The starting design is a nanobody that sits against the sulfur reduction protein DsrE from Nitrospirota, covering a largely hydrophobic surface formed by a helix and neighbouring strands.

Target sequence: MKTLFLISSAPDTTEFRTAYRTAREMHADVCLLQSAVYASRGLDDKGLFVMSDDMHLRGIGNEETTATVIDYNRLVDMLTEADKVIGIF

Starting nanobody: QVQLQESGGGLVQAGGSLRLSCAASGSILSNSVVGWYRQAPGKQREFVAISLQDIHLTAGSVKGRFTISRDNAKNTVYLQMNSLEPEDTAVYYCNVRKKGSSYWGQGTQVTVSA

Structure prediction before any mutation:
Amino acid sequence: MKTLFLISSAPDTTEFRTAYRTAREMHADVCLLQSAVYASRGLDDKGLFVMSDDMHLRGIGNEETTATVIDYNRLVDMLTEADKVIGIF
Amino acid sequence: QVQLQESGGGLVQAGGSLRLSCAASGSILSNSVVGWYRQAPGKQREFVAISLQDIHLTAGSVKGRFTISRDNAKNTVYLQMNSLEPEDTAVYYCNVRKKGSSYWGQGTQVTVSA
């Protein structure tokens, strides 16, 4: 079973920390959106994805993260392939 | 084979609203990623909104102004567009993604006058 978490909350929120911990415990992939992309600078975990558009809007360069940088086309592919998608917004 | 028909486009003044509809053939919306994209003259097609089950995402440029919804019983996807700006002028396309397949509508023109 493949689960994908979508997290948009800022990294310093309880919502972010709880969602990220839960995804790690479930071995689920995580895609960071909107304010959550600030966390891409500090995380070095497998199965971590980050939206390019949201990074660029916030001045974060691709070289500042080891997460897989993706666009909306790739996100749609991941949504289509996942067995379950959980949104934390 | 999925067929999609967009409607609801037209000419509207800035600040106005439109609701776009995309009627789908068959019962295709369950477990599908459905979305709206747009293409302005001379630009690449860009993401506007997607919906999967109860999850809805919108592009940052239209967040708070556009809302995607769907009615699975009517096999229809909607895009409610509020507070329209001239920069929203484009052809809007409905898209349905199923495992390995992508289906597009013909598009509907939206023109926002200043």
């Amino acid at each position: 079973m493949k689960t994908l978490f979508l997290i948009s909350s800022a990294p310093d929120t309880t919502e972010f920390r709880t969602a990220y911990r839960t995804a790690r415990e479930m071995h689920a992939d995580v895609c960071l959106l909107q304010s959550a992309v600030y966390a891409s600078r500090g995380l070095d975990d497998k199965g971590l994805f980050v939206m390019s558009d949201d990074m660029h809007l916030r001045g974060i360069g691709n070289e500042e993260t080891t997460a897989t940088v993706i666009d909306y086309n790739r996100l749609v592919d991941m949504l289509t392939e996942a067995d379950k998608v959980i949104g934390i917004f | 084979q999925v067929q999609l028909q967009e409607s609801g486009g037209g000419l509207v003044q800035a600040g106005g609203s439109l609701r776009l509809s995309c009627a789908a053939s068959g019962s295709i919306l369950s477990n599908s990623v459905v979305g709206w994209y747009r293409q302005a003259p001379g630009k690449q097609r860009e993401f506007v909104a997607i919906s999967l089950q109860d999850i809805h995402l919108t592009a940052g440029s239209v967040k708070g102004r556009f809302t995607i919804s769907r009615d699975n019983a009517k096999n229809t996807v909607y895009l409610q567009m509020n507070s329209l700006e001239p920069e929203d002028t484009a052809v809007y396309y409905c898209n349905v993604r199923k495992k390995g397949s992508s289906y597009w509508g013909q598009g509907t023109q939206v023109t926002v006058s200043a």

Numbering is sequential along each chain and follows no antibody scheme. All structures and outcomes described here are computed predictions, untested by experiment.

The binder's V33 (CDR1), F47 (framework) and I50 (CDR2) together cover Y72, V76, L79 and T80 of the target helix. In CDR2, L52, I55 and L57 extend across target L79, V85, F89 and L33. R97 in CDR3 forms a salt bridge with target D77, and framework K63 hydrogen-bonds to target Q34. Each variant is built on, and compared with, the best design so far, called the incumbent.

## Variant 1: I55V and L57F

The CDR2 substitutions I55V and L57F are predicted to weaken binding. Originally, I55 lies against target V85 and F89, and L57 against target L33 and F89. The variant cannot be placed reliably, so it is unclear how shrinking one side chain and enlarging the other disturbs this patch.

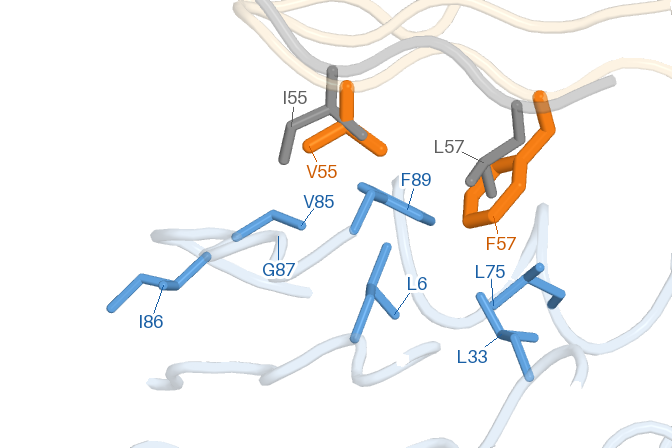
I55V and L57F near target L33, V85 and F89, with old side chains in gray, new ones in orange and target residues in blue. Each close-up shows one of several predicted models, with close polar atoms joined by dashes; the discussion ignores those that don't recur across predictions.

## Variant 2: I55R and R97Q

With I55R and R97Q, predicted affinity decreases. No dependable binding geometry emerges. Arginine would bring a charge to the nonpolar target residues V85 and F89, while glutamine gives up the salt bridge to target D77, and either could contribute.

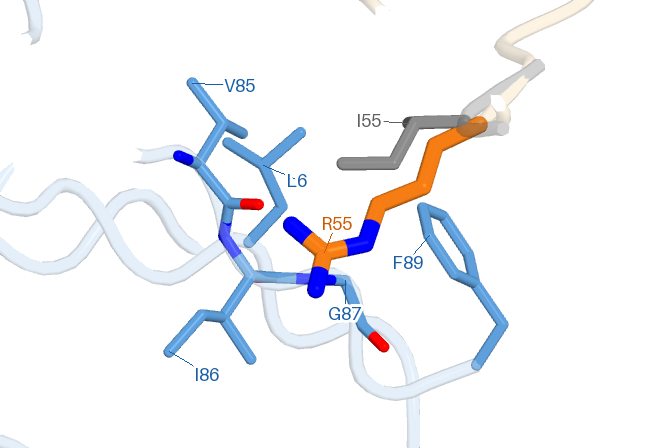
I55R, laid onto the earlier pose, near target V85 and F89.

## Variant 3: I55Y and A59V

The pair I55Y and A59V comes out behind in the prediction. A59, in CDR2, only grazes target Y72, whereas I55 rests on target V85 and F89. Tyrosine may be too bulky there, although the variant's placement is too uncertain to tell.

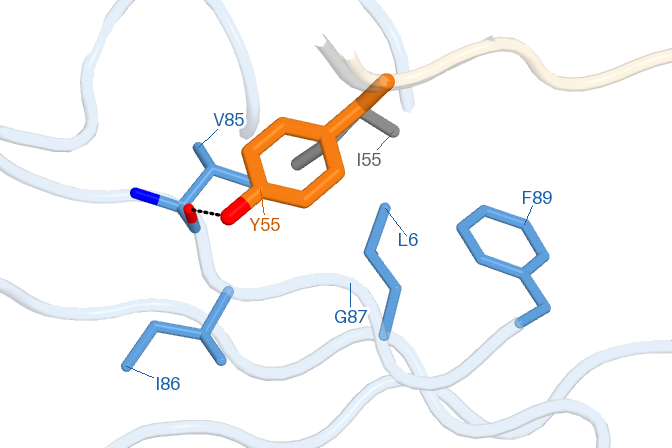
I55Y beside target L6, V85 and F89.

## Variant 4: A59L and R97Y

Combining A59L with R97Y is expected to reduce affinity greatly. Tyrosine cannot reproduce the charge pairing of R97 with target D77, and leucine adds bulk near target Y72. Without a credible model of the complex, neither explanation can be singled out.

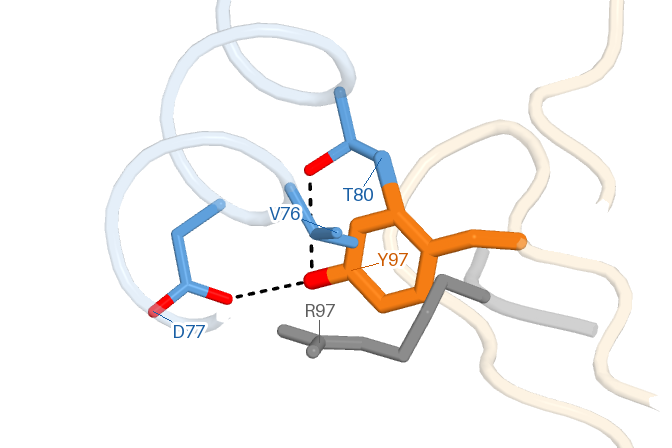
R97Y beside target V76, D77 and T80.

## Variant 5: L52Q and K99H

Together, L52Q and K99H are predicted to be deleterious, and the starting design remains the incumbent. L52 contacts target L79 and V85, while K99 in CDR3 just reaches target T80. Losing the leucine's hydrophobic contact is one possible cost, but the new arrangement is unresolved.

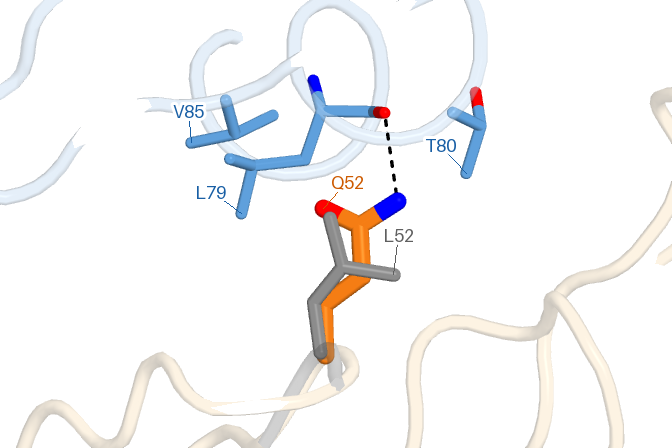
L52Q near target L79, T80 and V85.

## Variant 6: T58V and K98T

Predicted affinity increases with T58V and K98T, and both are carried forward. Position 58 in CDR2 only brushes target Y72 before and after. Position 98 in CDR3 goes from no persistent contact to a marginal one with target T80. These small differences do not explain the gain.

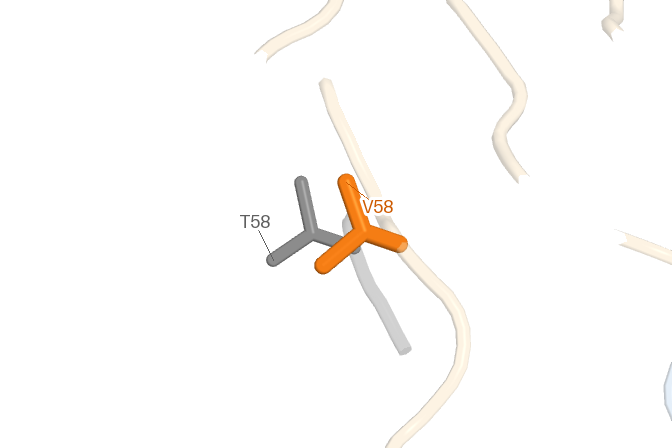
T58V, with no target residue close enough to be drawn.

## Variant 7: V33Y and V58W

Introducing V33Y and V58W is predicted to weaken binding severely. In the incumbent, V33 sits against target L79 and T80, and V58 is peripheral. The variant has no well-defined position, perhaps because a large ring at either site prevents close approach to the helix.

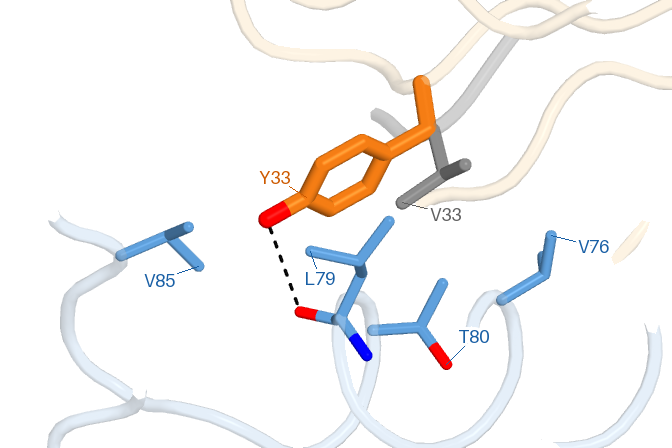
V33Y near target V76, L79 and T80.

## Variant 8: V33I and R97D

The V33I and R97D variant is expected to have reduced affinity. The nanobody adopts a different pose: residue 33 leaves target L79 and T80 for G87 and F89, and residue 97 leaves target V76 and D77 to skim V85, I86 and G87. Repulsion between the new aspartate and target D77 could disfavor the original arrangement.

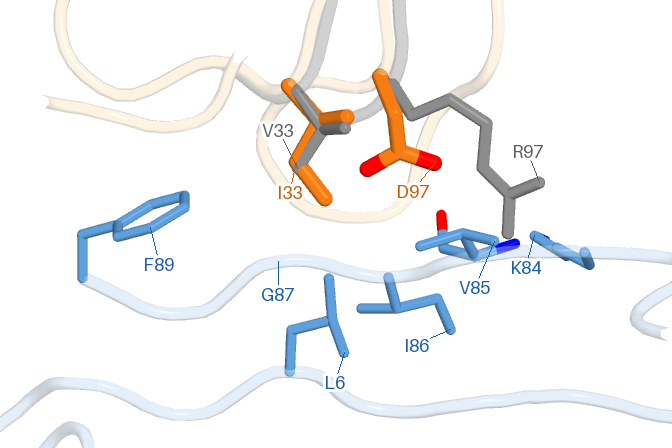
V33I and R97D near target V85, G87 and F89, with the old binder laid onto the new pose.

## Variant 9: L52K and I55V

Pairing L52K with I55V is predicted to strengthen binding, giving a new incumbent. K52 keeps the leucine's contact with target V85 and hydrogen-bonds to the backbone of target L79 and A82. Lysine plausibly suits this spot because carbonyls are exposed at the end of a helix. V55 retains target V85 and F89 but loses L6.

Elsewhere, binder Q53 gains a hydrogen bond to the target D83 backbone, F47 and I50 pick up target V76 and L79 respectively, and L57 loses target F89. Neither substitution can be credited alone.

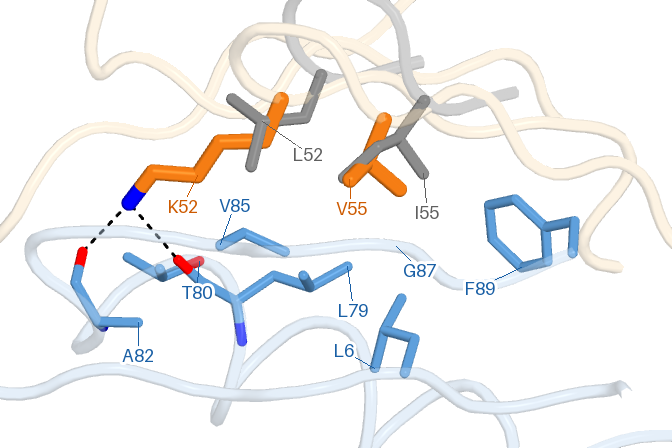
L52K and I55V among target L79, A82, V85 and F89.

## Variant 10: D54E and R97Q

D54E with R97Q is predicted to be neutral, and neither is kept. Binder position 54, in CDR2, makes no lasting contact either way. Q97 lies against target V76 and T80 without the arginine's salt bridge to D77, and binder K99 loses a salt bridge to target D83. These charge pairs therefore appear dispensable here.

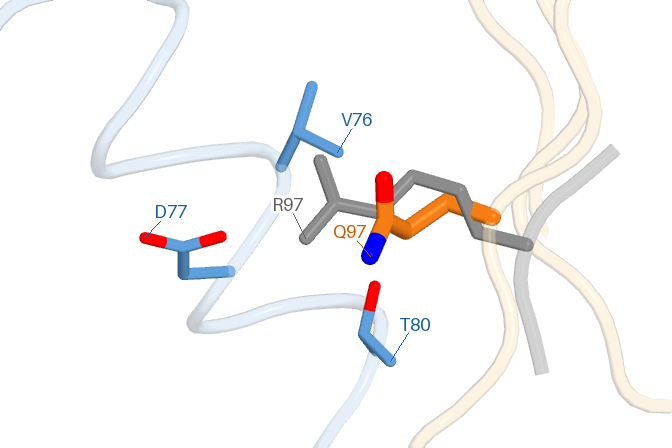
R97Q beside target V76, D77 and T80.

## Variant 11: L57F and R97Q

The combination of L57F and R97Q comes out ahead in the prediction and becomes the incumbent. Where L57 reaches only target L33, F57 spans L33, Q34, Y72 and F89. Q97 replaces the salt bridge to target D77 with a hydrogen bond. Among other shifts, the binder's V58 backbone gains a hydrogen bond to target Q34, and I50 moves from target V76 to L75.

Since R97Q also appears in neutral variant 10, the ring filling this partly aromatic site is the likelier cause. L57F with I55V fares worse in variant 1, however, which suggests that the benefit depends on the surrounding sequence.

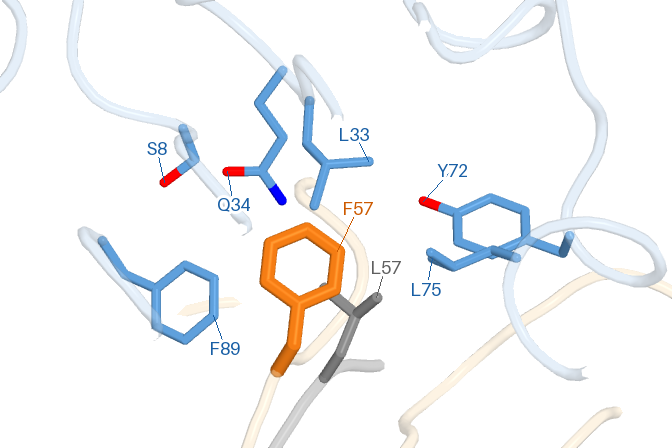
L57F among target L33, Q34, Y72 and F89.

## Variant 12: K52M and T98I

Predicted affinity decreases sharply with K52M and T98I. Methionine cannot donate the hydrogen bonds that K52 makes to the target L79 and A82 backbone, while T98 has only a glancing contact with target T80. The variant finds no convincing placement, so the loss cannot be assigned to either change.

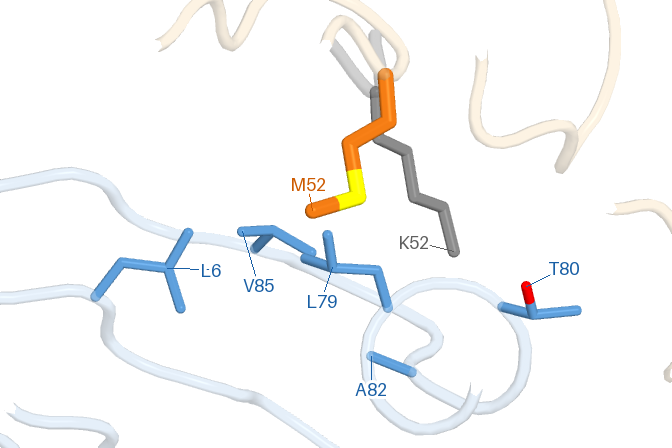
K52M, laid onto the earlier pose, near target L79, A82 and V85.

## Variant 13: F57Y and Q97K

F57Y and Q97K leave predicted affinity about the same, so the incumbent stands. Y57 keeps the phenylalanine's contacts, adds target L75 and hydrogen-bonds to the target's D54. K97 restores a salt bridge to target D77. Losses elsewhere, including the bond from the binder's V58 backbone to target Q34, may offset these additions.

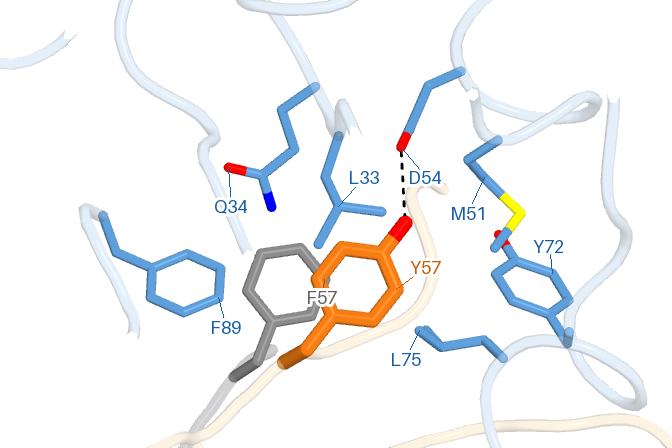
F57Y among target L33, D54, Y72, L75 and F89.

## Variant 14: K52T and H56F

The K52T and H56F variant comes out level in the prediction and is not adopted. T52 rests against target L79 in place of the lysine's hydrogen bonds, and CDR2 position 56 stays at the fringe of target F89. Those bonds thus seem not to be essential, and their loss alone is unlikely to explain variant 12.

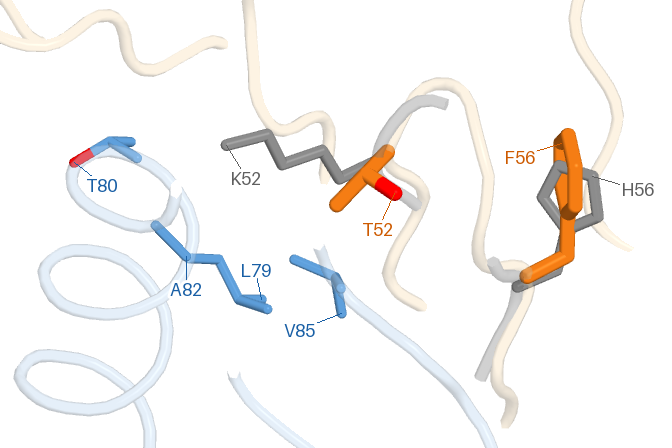
K52T and H56F, shown with target L79, T80, A82 and V85.

## Variant 15: S32A and V58H

S32A together with V58H is expected to enhance affinity, and both join the incumbent. Position 32 in CDR1 has no stable target contact in either form, and H58 makes the same backbone hydrogen bond to target Q34 as valine. The contacts offer no reason for the improvement.

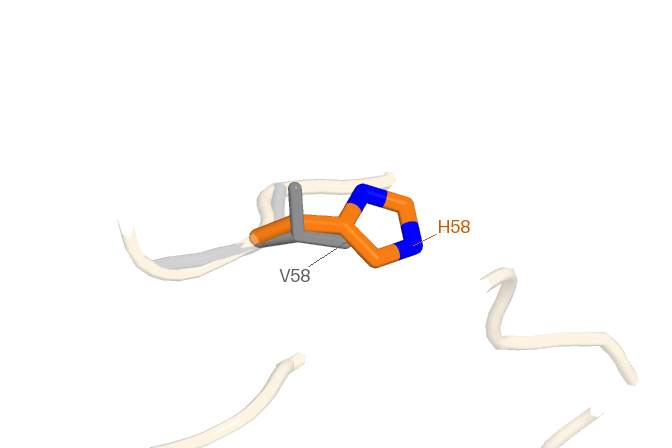
V58H, with no target residue near enough to be shown.

## Variant 16: K52R and F57T

K52R with F57T is predicted to be strongly deleterious. R52 keeps the hydrogen bonds to the target backbone, extends them to D83 and contacts V85. T57, however, scarcely reaches target L33 and loses Q34, Y72 and F89, and binder H58 no longer bonds to target Q34. Vacating the ring's site is the more probable cause.

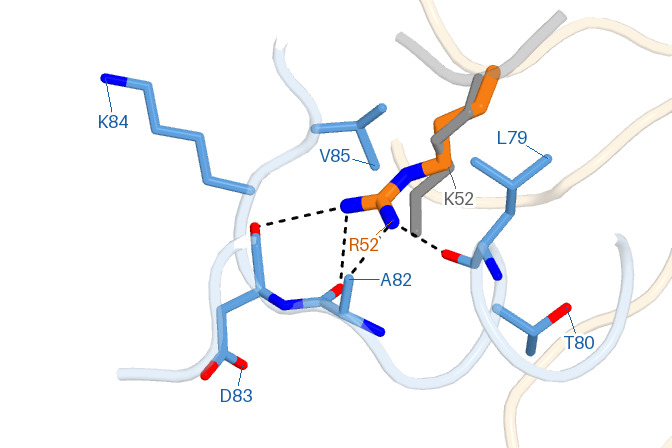
K52R beside target L79, A82, D83 and V85.

## Variant 17: H56Y and Q97H

Binding is predicted to weaken with H56Y and Q97H. Y56 remains marginal to target F89. H97 preserves the contact with target V76 and the hydrogen bond to D77, but touches T80 without the hydrogen bond that Q97 makes in the incumbent. That difference may matter, though it is not isolated from H56Y.

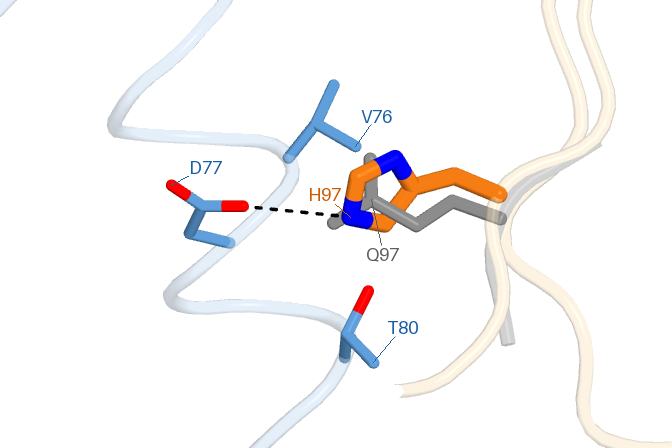
Q97H beside target V76, D77 and T80.

## Variant 18: V55I and F57K

The pair V55I and F57K falls far behind in the prediction, and no trustworthy complex results. Isoleucine at 55 is accommodated against target V85 and F89 in earlier incumbents. Suspicion therefore falls on lysine, which would replace the ring with a charge among target L33, Y72 and F89.

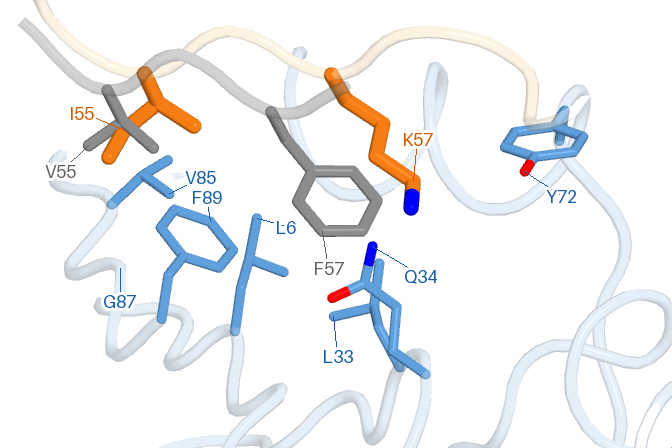
V55I and F57K near target L33, Y72, V85 and F89.

## Variant 19: V33F and K99F

V33F and K99F are expected to reduce affinity substantially. In the incumbent, V33 fits against target V76, L79 and T80, and K99 lies along target T80 and E81. The variant's orientation is uncertain, but crowding at 33 or removal of a positive charge near E81 could be responsible.

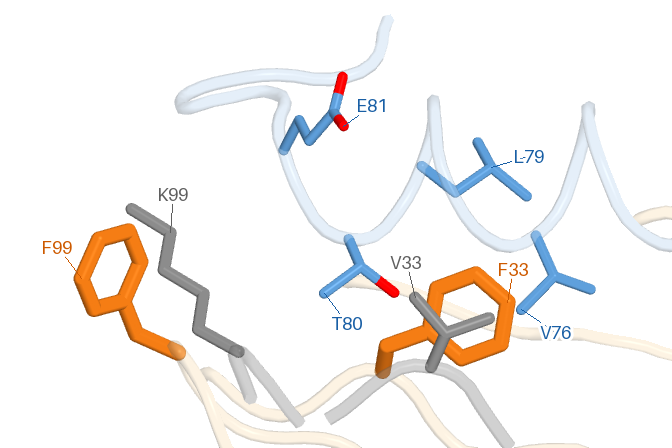
V33F and K99F near target V76, L79, T80 and E81.

## The final design and the target's preferences

Variant 15 is the best design overall, with predicted binding far better than that of the starting nanobody. It carries S32A, L52K, I55V, L57F, T58H (by way of valine), R97Q and K98T.

Final sequence: QVQLQESGGGLVQAGGSLRLSCAASGSILSNAVVGWYRQAPGKQREFVAISKQDVHFHAGSVKGRFTISRDNAKNTVYLQMNSLEPEDTAVYYCNVQTKGSSYWGQGTQVTVSA

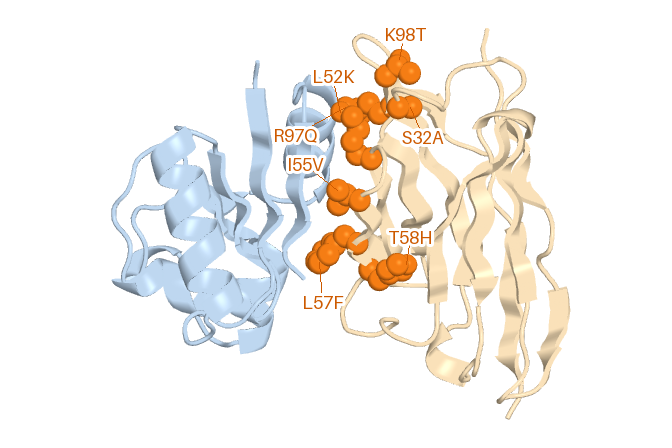
The final complex, with the target in pale blue, the binder in pale orange and side chains that differ from the start as orange spheres.

The predictions favor a hydrophobic centre with closely matched side-chain sizes. Binder V33, F47 and I50 cover the target helix from Y72 to T80, and a small aliphatic residue at 55 meets target V85 and F89. In the later designs, the site lined by target L33, Q34, Y72 and F89 prefers phenylalanine or tyrosine at binder position 57, with the backbone of residue 58 bonding to target Q34.

Around this centre, the predictions favor polar contacts but allow more choice. Binder K52 bonds to the backbone of target L79 and A82, although a threonine-containing variant does about as well. At binder position 97, glutamine, arginine or lysine can engage target D77, so a salt bridge appears optional. Binder K99 completes the edge along target T80 and E81.

The predictions argue against residues larger than valine at binder position 33, arginine or tyrosine at 55, threonine or lysine at 57, and aspartate or a ring at 97. Variants with glutamine or methionine at 52 also fare poorly. Because every variant carries two substitutions, these preferences are inferences from pairs and may shift with the rest of the sequence.